# Variants of an antibody Fv against chorismate mutase

The starting design was an antibody Fv of 226 residues, modelled against a largely helical surface of chorismate mutase from Alphaproteobacteria.

Target sequence: MKKFNTIEEIRNEIDKLDLKIVELISQRKDLVSEVVKLKRKDQIIDQERIDQILKKLNLEAKKRGIPEVMIEKLWDIMIKSFIKYEEEIYDEVHKK

Starting design: VH: QVQLVQSGAEVKKPGASVKVSCKAFGYINLFSRIHWVRQAPGQGLEWVGWILLYSGETNYAQKFQGRVTMTRDTSISTAYMELSRLRSDDTAVYYCARSRFSTKGLDIWGQGTMVTVSS VL: DIQMTQSPSSVSASVGDRVTIACRASESISDDLNWYQQRPGKAPQLLIYAASTLQSGVPSRFSGSGSGTDFTLTINSLQPEDFATYYCQQSYSSRSTFGGGTKLEIK

Co-folded model of the target and the binder:
């Protein structure tokens, strides 16, 4: 952990980290766009896969000392947002 | 701080139906399941089934297939269990409980609803 | 459906004792085994999930072990509040099942 002397120094590092997080979300979006090409419409909501994701992230959060509820809330929104995104692009990516 | 609050006790005659409600207060992840678990007086826990909050998909114990229907109304954060063709051996406390995902345990429980079926 | 067999059905013990409760599944359930404590007149409470992971707020004197078909709940140094009924539950199958319960009584 770097030593910080001011709140502003810490906020500058958080700002950099937030941009990296957005880049990772962009990469996730690109992968989801690829997988939706291979899905039937009834596969967009796949609860077995969602359970696997949440189980893995719950274990990872515990390992890293991240509050369990924090990851749960973030991935509730993440999964909902990507389901909506998949639904929005489904017809376009399946055009003949 | 999630709480599950169930509807009040019911007294029914054999052959009737009962519908128990389970309202969630606080944050609940929509990819969670609401389970129903019953306990006859002096007996152990018996799993009845679950409903997925997001999709409404259900799964029931074999014993209850054809007699139980689970539904939910996400606009009021409420799940329901309806048990039909009641028998005296359906007398039990019926609990609702939340699992955050399919393999995680039931971490939040309702207070229970006593259903008494007497001739 | 996967059958869960608990043993013993009851056990008498004293404050400070170590108690072990067993749970056996009729087929492999990986580590998808949960343990619950139920005090008289109360709803059950989750103690352990994924065979060995303590639920938040559960005292460290509780521990779980096992995988596949054979699982164990251990309570080290029993406290007065630990006298209750304990249940295992498999969450491996889409149709979950509970064990028959183990009543822990004060000697």
């Amino acid at each position: 952990m770097k030593k910080f002397n001011t709140i502003e120094e810490i906020r500058n590092e958080i700002d950099k980290l937030d941009l990296k997080i957005v880049e990772l979300i962009s990469q996730r979006k690109d992968l989801v766009s690829e997988v939706v090409k291979l899905k039937r419409k009834d596969q967009i909501i796949d609860q077995e896969r969602i359970d696997q994701i949440l189980k893995k992230l719950n274990l990872e959060a515990k390992k890293r000392g991240i509050p369990e509820v924090m990851i749960e809330k973030l991935w509730d929104i993440m999964i909902k947002s990507f389901i909506k995104y998949e639904e929005e692009i489904y017809d376009e990516v399946h055009k003949k | 701080q999630v709480q599950l609050v169930q509807s009040g006790a019911e007294v029914k005659k054999p052959g009737a139906s009962v519908k128990v409600s389970c309202k969630a207060f606080g944050y609940i992840n929509l990819f969670s399941r609401i389970h129903w678990v019953r306990q006859a007086p002096g007996q152990g826990l018996e799993w009845v089934g679950w409903i997925l909050l997001y999709s409404g998909e259900t799964n029931y114990a074999q014993k209850f297939q054809g007699r139980v229907t689970m539904t939910r109304d996400t606009s009021i954060s409420t799940a329901y269990m309806e048990l039909s063709r009641l028998r005296s051996d359906d007398t039990a406390v019926y609990y609702c409980a939340r699992s955050r995902f399919s393999t995680k345990g039931l971490d939040i429980w309702g207070q229970g609803t006593m259903v008494t079926v007497s001739s | 459906d996967i059958q869960m067999t608990q043993s013993p059905s009851s056990v008498s013990a004293s404050v400070g004792d170590r108690v072990t409760i067993a749970c056996r599944a009729s087929e492999s359930i990986s580590d998808d085994l949960n343990w619950y404590q139920q005090r008289p007149g109360k709803a059950p409470q989750l103690l352990i999930y994924a065979a060995s992971t303590l639920q938040s707020g559960v005292p460290s004197r509780f521990s779980g072990s096992g995988s596949g078909t054979d699982f164990t709940l251990t309570i080290n140094s029993l406290q007065p509040e630990d006298f209750a009924t304990y249940y295992c539950q498999q969450s491996y199958s889409s149709r979950s099942t509970f064990g028959g319960g183990t009543k822990l009584e004060i000697k």

All structures and effects on binding were computed rather than measured. Binder residues carry the prefix H: (heavy chain) or L: (light chain), target residues carry none, and numbering is sequential along each chain.

The heavy chain supplied most of the interface. In CDR-H1, H:Y27, H:N29 and H:L30 lay along the target from E72 to K80, H:F31 sat among I50, I79 and I83, and H:R33 paired with D51. CDR-H2 met I45, Q47 and I83, while CDR-H3 covered the stretch from D51 to N58 and reached E68 and E72. From the light chain, L:D31 and L:D32 formed salt bridges with K55, L:Y49 hydrogen-bonded to N58, and L:T53 touched K62.

## Trial 1: H:F31L

H:F31 rested against I50, D76, I79, K80 and I83 and made a backbone hydrogen bond to Q47. Predicted binding with H:F31L worsened sharply relative to the starting design. The variant could not be placed reliably. Leucine is also hydrophobic, but was probably too small to fill the space occupied by the ring.

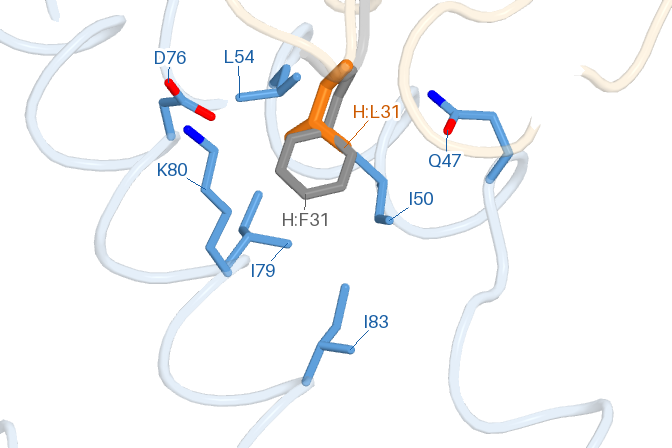
H:F31L laid onto the earlier pose near I50, I79 and I83, with the old side chain gray, the new one orange and target residues blue. Dashes in these pictures mark polar contacts in a single prediction; the text goes by what most predictions agree on, which may be fewer bonds.

## Trial 2: H:R33K

H:R33 formed a salt bridge with D51. In silico, H:R33K lowered affinity for the target, and the pose became uncertain. Lysine kept the positive charge, which suggests that arginine's reach or its broad guanidinium group also mattered.

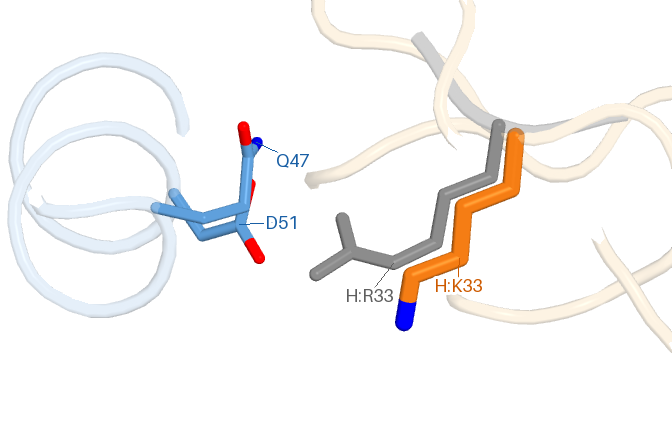
H:R33K beside target residues Q47 and D51.

## Trial 3: H:L30R

H:L30 leaned on K80. With H:L30R introduced, the computed affinity fell steeply. No dependable pose emerged, although a long, positively charged side chain would plausibly be repelled by the lysine.

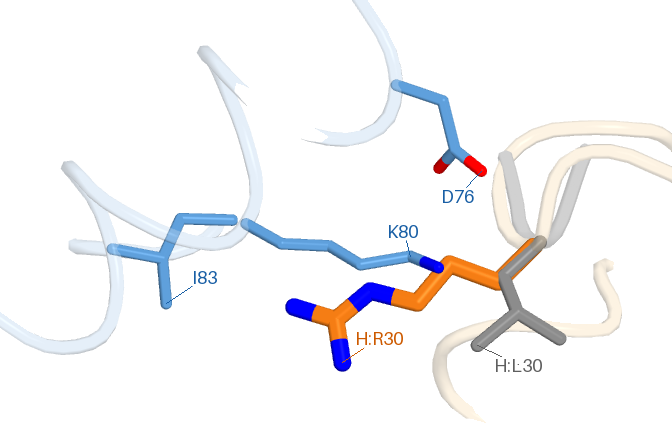
H:L30R laid onto the earlier pose, with D76, K80 and I83.

## Trial 4: H:R33L + H:R100K

H:R33 paired with D51, and H:R100, in CDR-H3, with E68 and E72. Following H:R33L + H:R100K, the target was predicted to be bound far worse than by the running best. The binding geometry was unresolved. Leucine cannot form a salt bridge and lysine has less reach than arginine, but the share of each mutation in the loss is unknown.

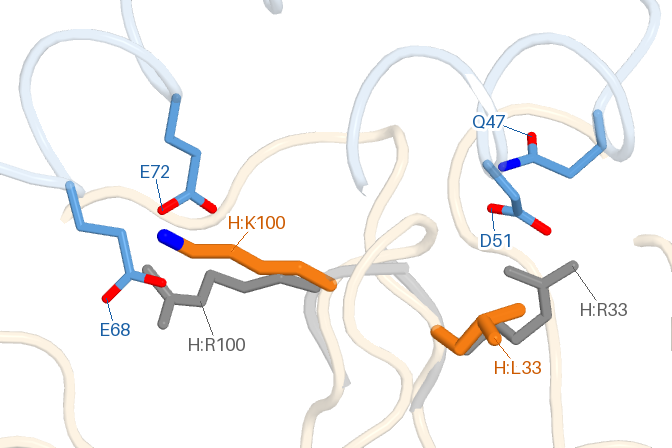
H:R33L + H:R100K laid onto the earlier pose, with Q47, D51, E68 and E72.

## Trial 5: H:R33E

This mutation reversed the charge of H:R33, the partner of D51. Modelled binding with H:R33E worsened, and no reliable placement was found. Glutamate presumably replaced an attraction to the aspartate with a repulsion.

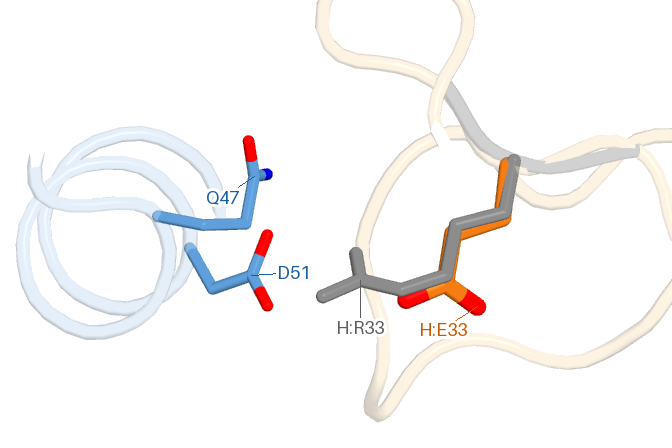
H:R33E with target residues Q47 and D51.

## Trial 6: H:N29F

H:N29 hydrogen-bonded to the backbone of E72 and lay against E72 and D76. In silico, H:N29F left affinity about the same, so the starting design remained the running best. The ring contacted E72, K73 and D76, while H:L30 gained packing against D76 and H:Y27 lost it. Broader surface contact may have offset the missing hydrogen bond.

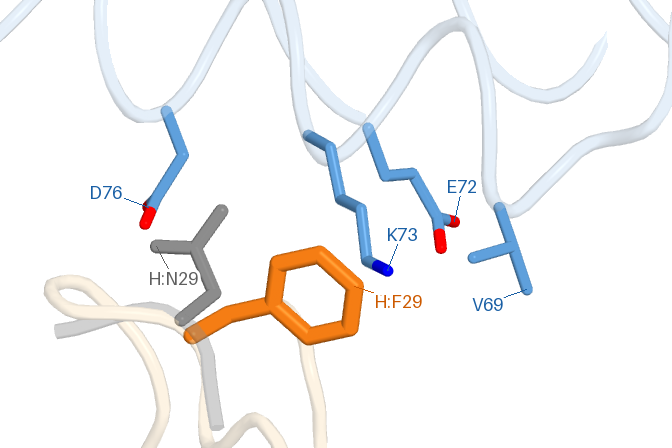
H:N29F near V69, E72, K73 and D76.

## Trial 7: H:Y54G + H:F101L

H:Y54, in CDR-H2, covered I45 and I83, and H:F101, in CDR-H3, lay across D51, L54, K55 and N58. With H:Y54G + H:F101L introduced, predicted affinity fell greatly, and the complex had no trustworthy pose. Glycine would leave the isoleucines without a side chain to meet, a plausible cost, though neither mutation was tested alone.

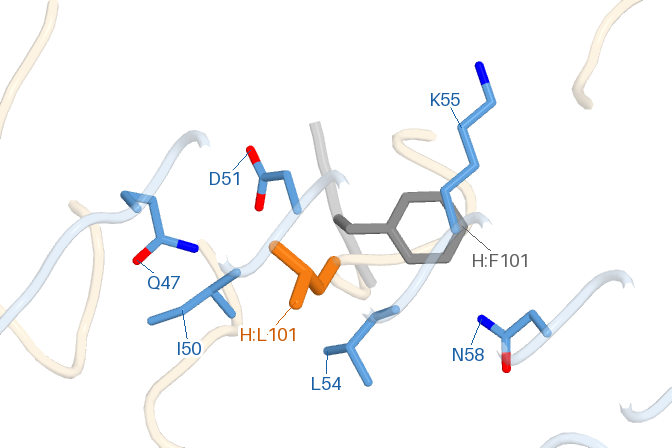
H:F101L with nearby target residues, including D51, L54, K55 and N58.

## Trial 8: H:F101P

Here proline replaced the H:F101 ring that spanned D51, L54, K55 and N58. Following H:F101P, the target was predicted to be bound better than by the running best, and the mutation was carried forward.

H:P101 retained contact with D51 and L54. Its neighbour H:S102 gave up its hydrogen bonds to D51 and settled against L54 and N58. L:Y49 gained a hydrogen bond to K62, and H:Y27 lost its packing against D76. Proline restricts the backbone, so it may have favored a loop shape that fitted the helix well enough to outweigh the lost contacts.

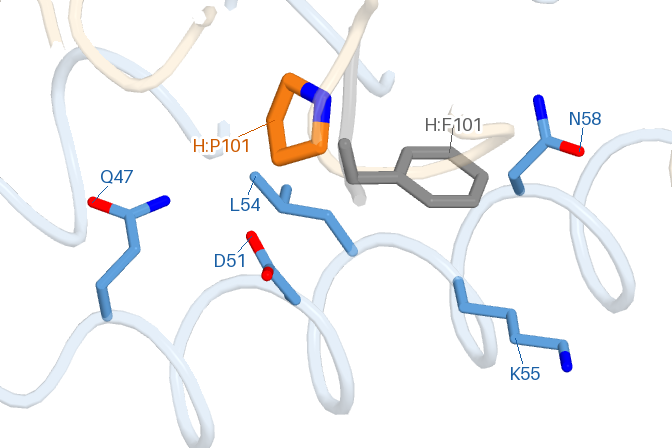
H:F101P beside Q47, D51, L54, K55 and N58.

## Trial 9: H:L30A + H:F31L

In the running best, H:L30 touched D76 and K80, with a backbone hydrogen bond to D76, and H:F31 kept its original contacts. Computed binding with H:L30A + H:F31L worsened markedly. H:A30 only grazed D76 and K80, and H:L31 held just I50 and I79, although L:D31 gained a salt bridge with K55. Since H:F31L had been costly alone, loss of the ring probably contributed here too.

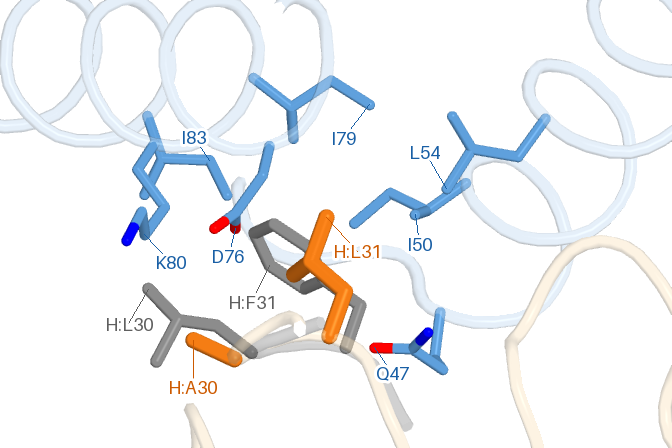
H:L30A + H:F31L among target residues including I50, D76, I79, K80 and I83.

## Trial 10: H:Y27W + H:I28R

H:Y27 rested on K73 and hydrogen-bonded to D76, which H:I28 merely brushed. In silico, H:Y27W + H:I28R lowered affinity substantially. H:W27 made only faint contact with K73 and D76, and H:R28 found no lasting partner. H:N29 lost its packing against D76 and H:L30 its backbone hydrogen bond there, while H:R100 gained packing against E72. The pair appears to have loosened CDR-H1, but the trial did not separate their effects.

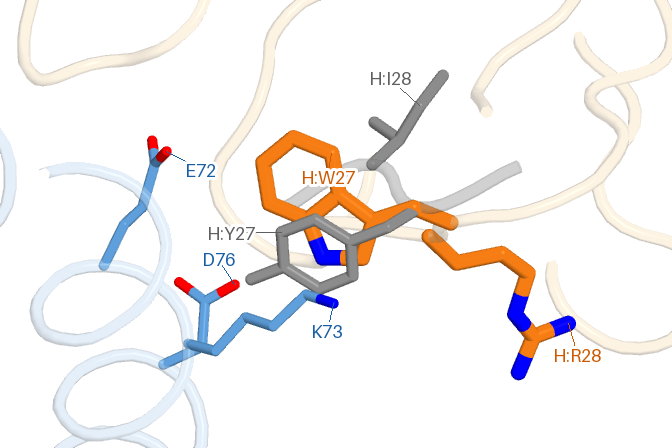
H:Y27W + H:I28R near E72, K73 and D76.

## Trial 11: H:S102L

H:S102 sat against L54 and N58. With H:S102L introduced, the modelled affinity fell sharply. The variant could not be positioned with confidence, and there may have been too little room for leucine between loop and helix.

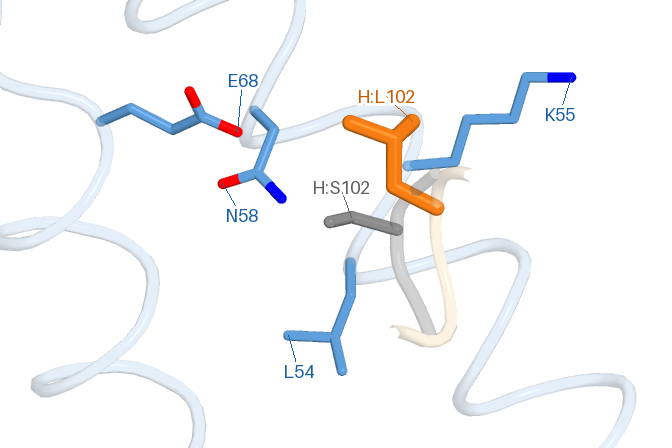
H:S102L with L54, K55, N58 and E68.

## Trial 12: H:L52V

H:L52, in CDR-H2, contacted Q47. Following H:L52V, the target was expected to be bound better than by the running best, and the mutation was kept alongside H:F101P. Valine, shorter and branched nearer the backbone, also contacted Q47, so the contacts did not explain the gain.

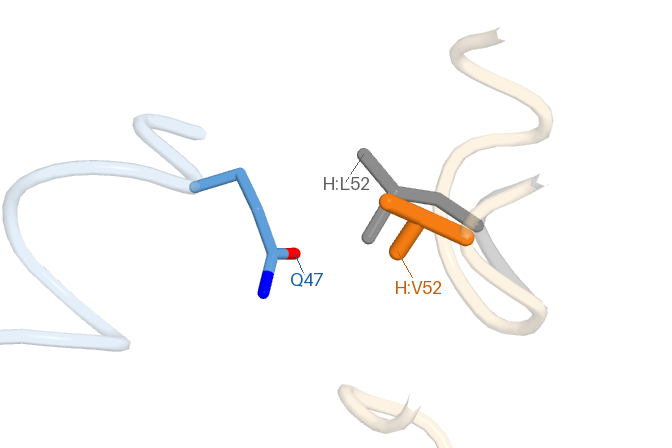
H:L52V beside target residue Q47.

## Trial 13: H:R100H

In the running best, H:R100 formed a salt bridge with E72. Predicted binding with H:R100H worsened. Histidine still touched E72 and hydrogen-bonded to it but, being shorter and mostly uncharged, probably suited this acidic patch less well.

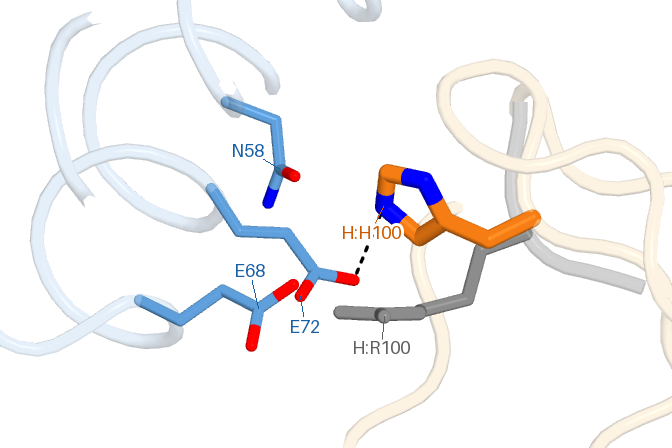
H:R100H near N58, E68 and E72.

## Trial 14: H:Y54S + H:S55F

H:Y54 lay against I45, K80 and I83, while H:S55 only skimmed I45. In silico, H:Y54S + H:S55F greatly lowered affinity and left the pose in doubt. As in trial 7, a large loss accompanied removal of the tyrosine. This suggests that its ring mattered, although a second mutation was present each time.

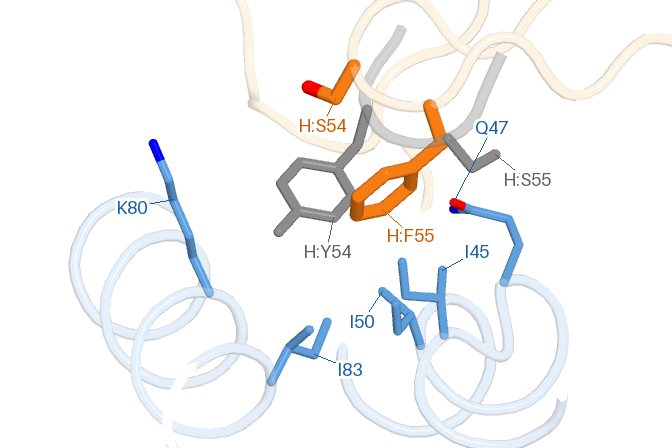
H:Y54S + H:S55F with I45, Q47, I50, K80 and I83.

## Trial 15: H:Y27W + H:L30S

H:Y27 contacted K73 and hydrogen-bonded to D76, whereas H:L30 by now had only marginal contact with D76 and K80. With H:Y27W + H:L30S introduced, predicted affinity rose, and both mutations joined the running best.

H:W27 spread across E72, K73 and D76, and H:S30 hydrogen-bonded to D76 and K80 while resting against the latter. An indole can cover the aliphatic parts of charged side chains, and a hydroxyl can both donate and accept hydrogen bonds, so either mutation may have helped. The contrast with trial 10 suggests that the tryptophan's fit depended on the surrounding sequence.

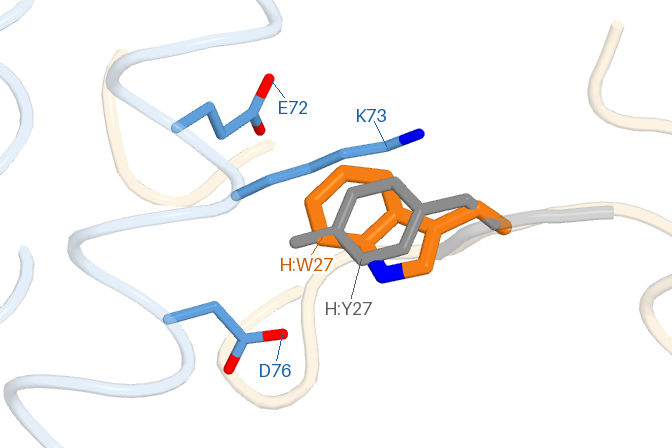
H:Y27W beside E72, K73 and D76.

## Trial 16: H:W27N

H:W27 covered E72, K73 and D76. Following H:W27N, the target was predicted to be bound far worse than by the running best. Asparagine kept only a glancing contact with K73, consistent with a need for a large aromatic surface here.

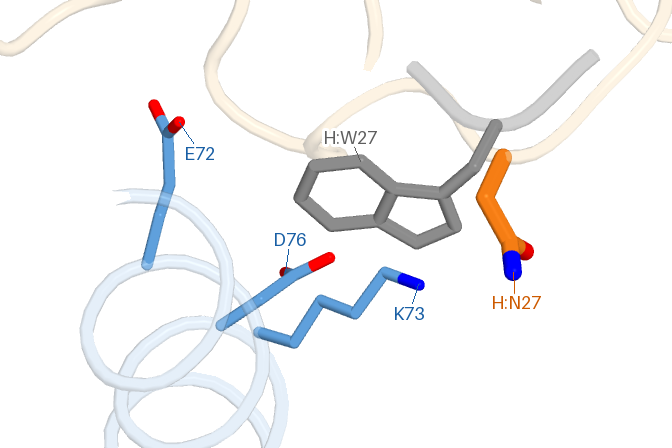
H:W27N with E72, K73 and D76.

## Trial 17: H:R33H

H:R33 still formed its salt bridge with D51. Computed binding with H:R33H worsened. Histidine lay against Q47 instead, apparently lacking the length and charge to pair with the aspartate.

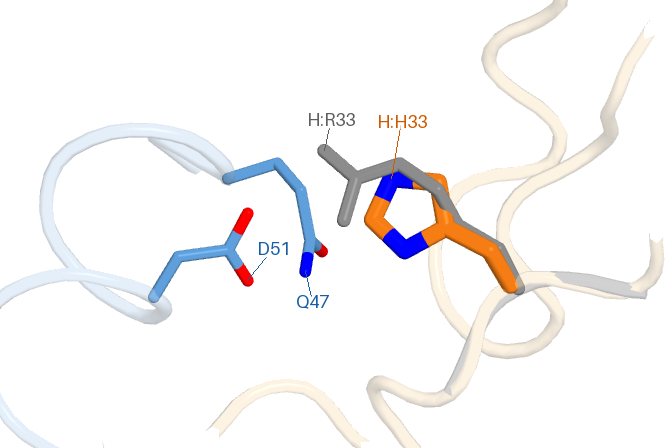
H:R33H near Q47 and D51.

## Trial 18: H:R33N

Here a neutral amide replaced H:R33 opposite D51. In silico, H:R33N lowered affinity. H:N33 scarcely reached Q47, and H:K104 took up a salt bridge with D51, which seemingly did not make up for the arginine.

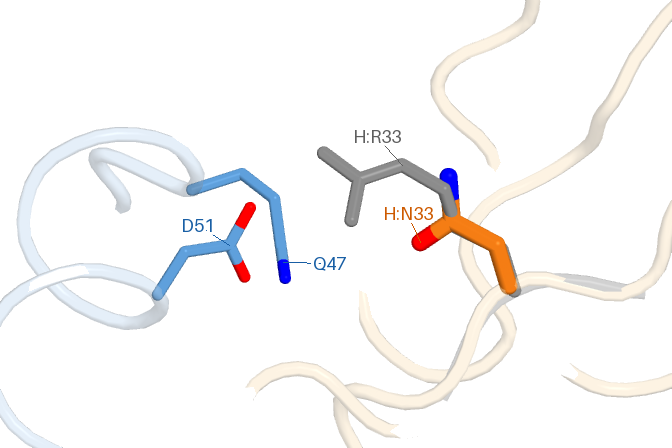
H:R33N beside Q47 and D51.

## H:Y27W + H:L30S + H:L52V + H:F101P

The best design overall was the variant from trial 15, which carried these four mutations. It was predicted to bind far better than the starting design, through a confidently modelled interface carried by the heavy chain.

Final design: VH: QVQLVQSGAEVKKPGASVKVSCKAFGWINSFSRIHWVRQAPGQGLEWVGWIVLYSGETNYAQKFQGRVTMTRDTSISTAYMELSRLRSDDTAVYYCARSRPSTKGLDIWGQGTMVTVSS VL: DIQMTQSPSSVSASVGDRVTIACRASESISDDLNWYQQRPGKAPQLLIYAASTLQSGVPSRFSGSGSGTDFTLTINSLQPEDFATYYCQQSYSSRSTFGGGTKLEIK

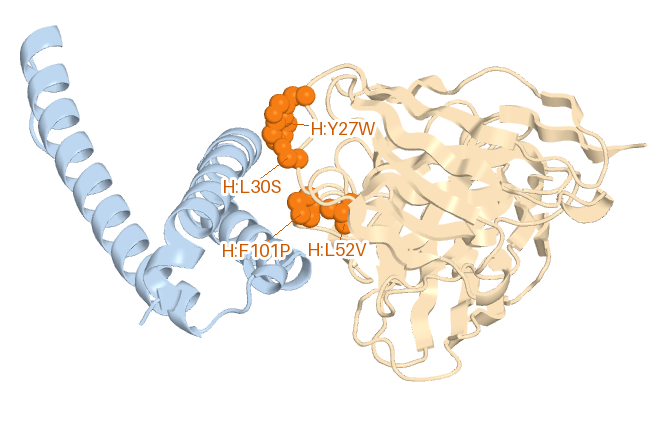
The whole final complex, with the target pale blue, the binder pale orange and side chains that differ from the start shown as orange spheres.

## What the predictions favor

Against this target, the predictions favor aromatic side chains at three positions: phenylalanine at H:31 among I50, I79 and I83, tryptophan at H:27 across E72, K73 and D76, and probably tyrosine at H:54 over I45, K80 and I83. They favor arginine facing the acidic residues, at H:33 for D51 and at H:100 for E68 or E72. Compact residues suit the positions around these: proline at H:101 and serine at H:102 against L54, valine at H:52 beside Q47, and serine at H:30 bonding to D76 and K80, though this serine was tested only together with H:W27. H:29 accepted asparagine or phenylalanine about equally.

The predictions argue against shrinking the aromatic residues, placing arginine at H:30 next to K80, or enlarging H:102 to leucine. They also disfavor replacing either interface arginine, and at H:33 even lysine, with the same charge, fell short.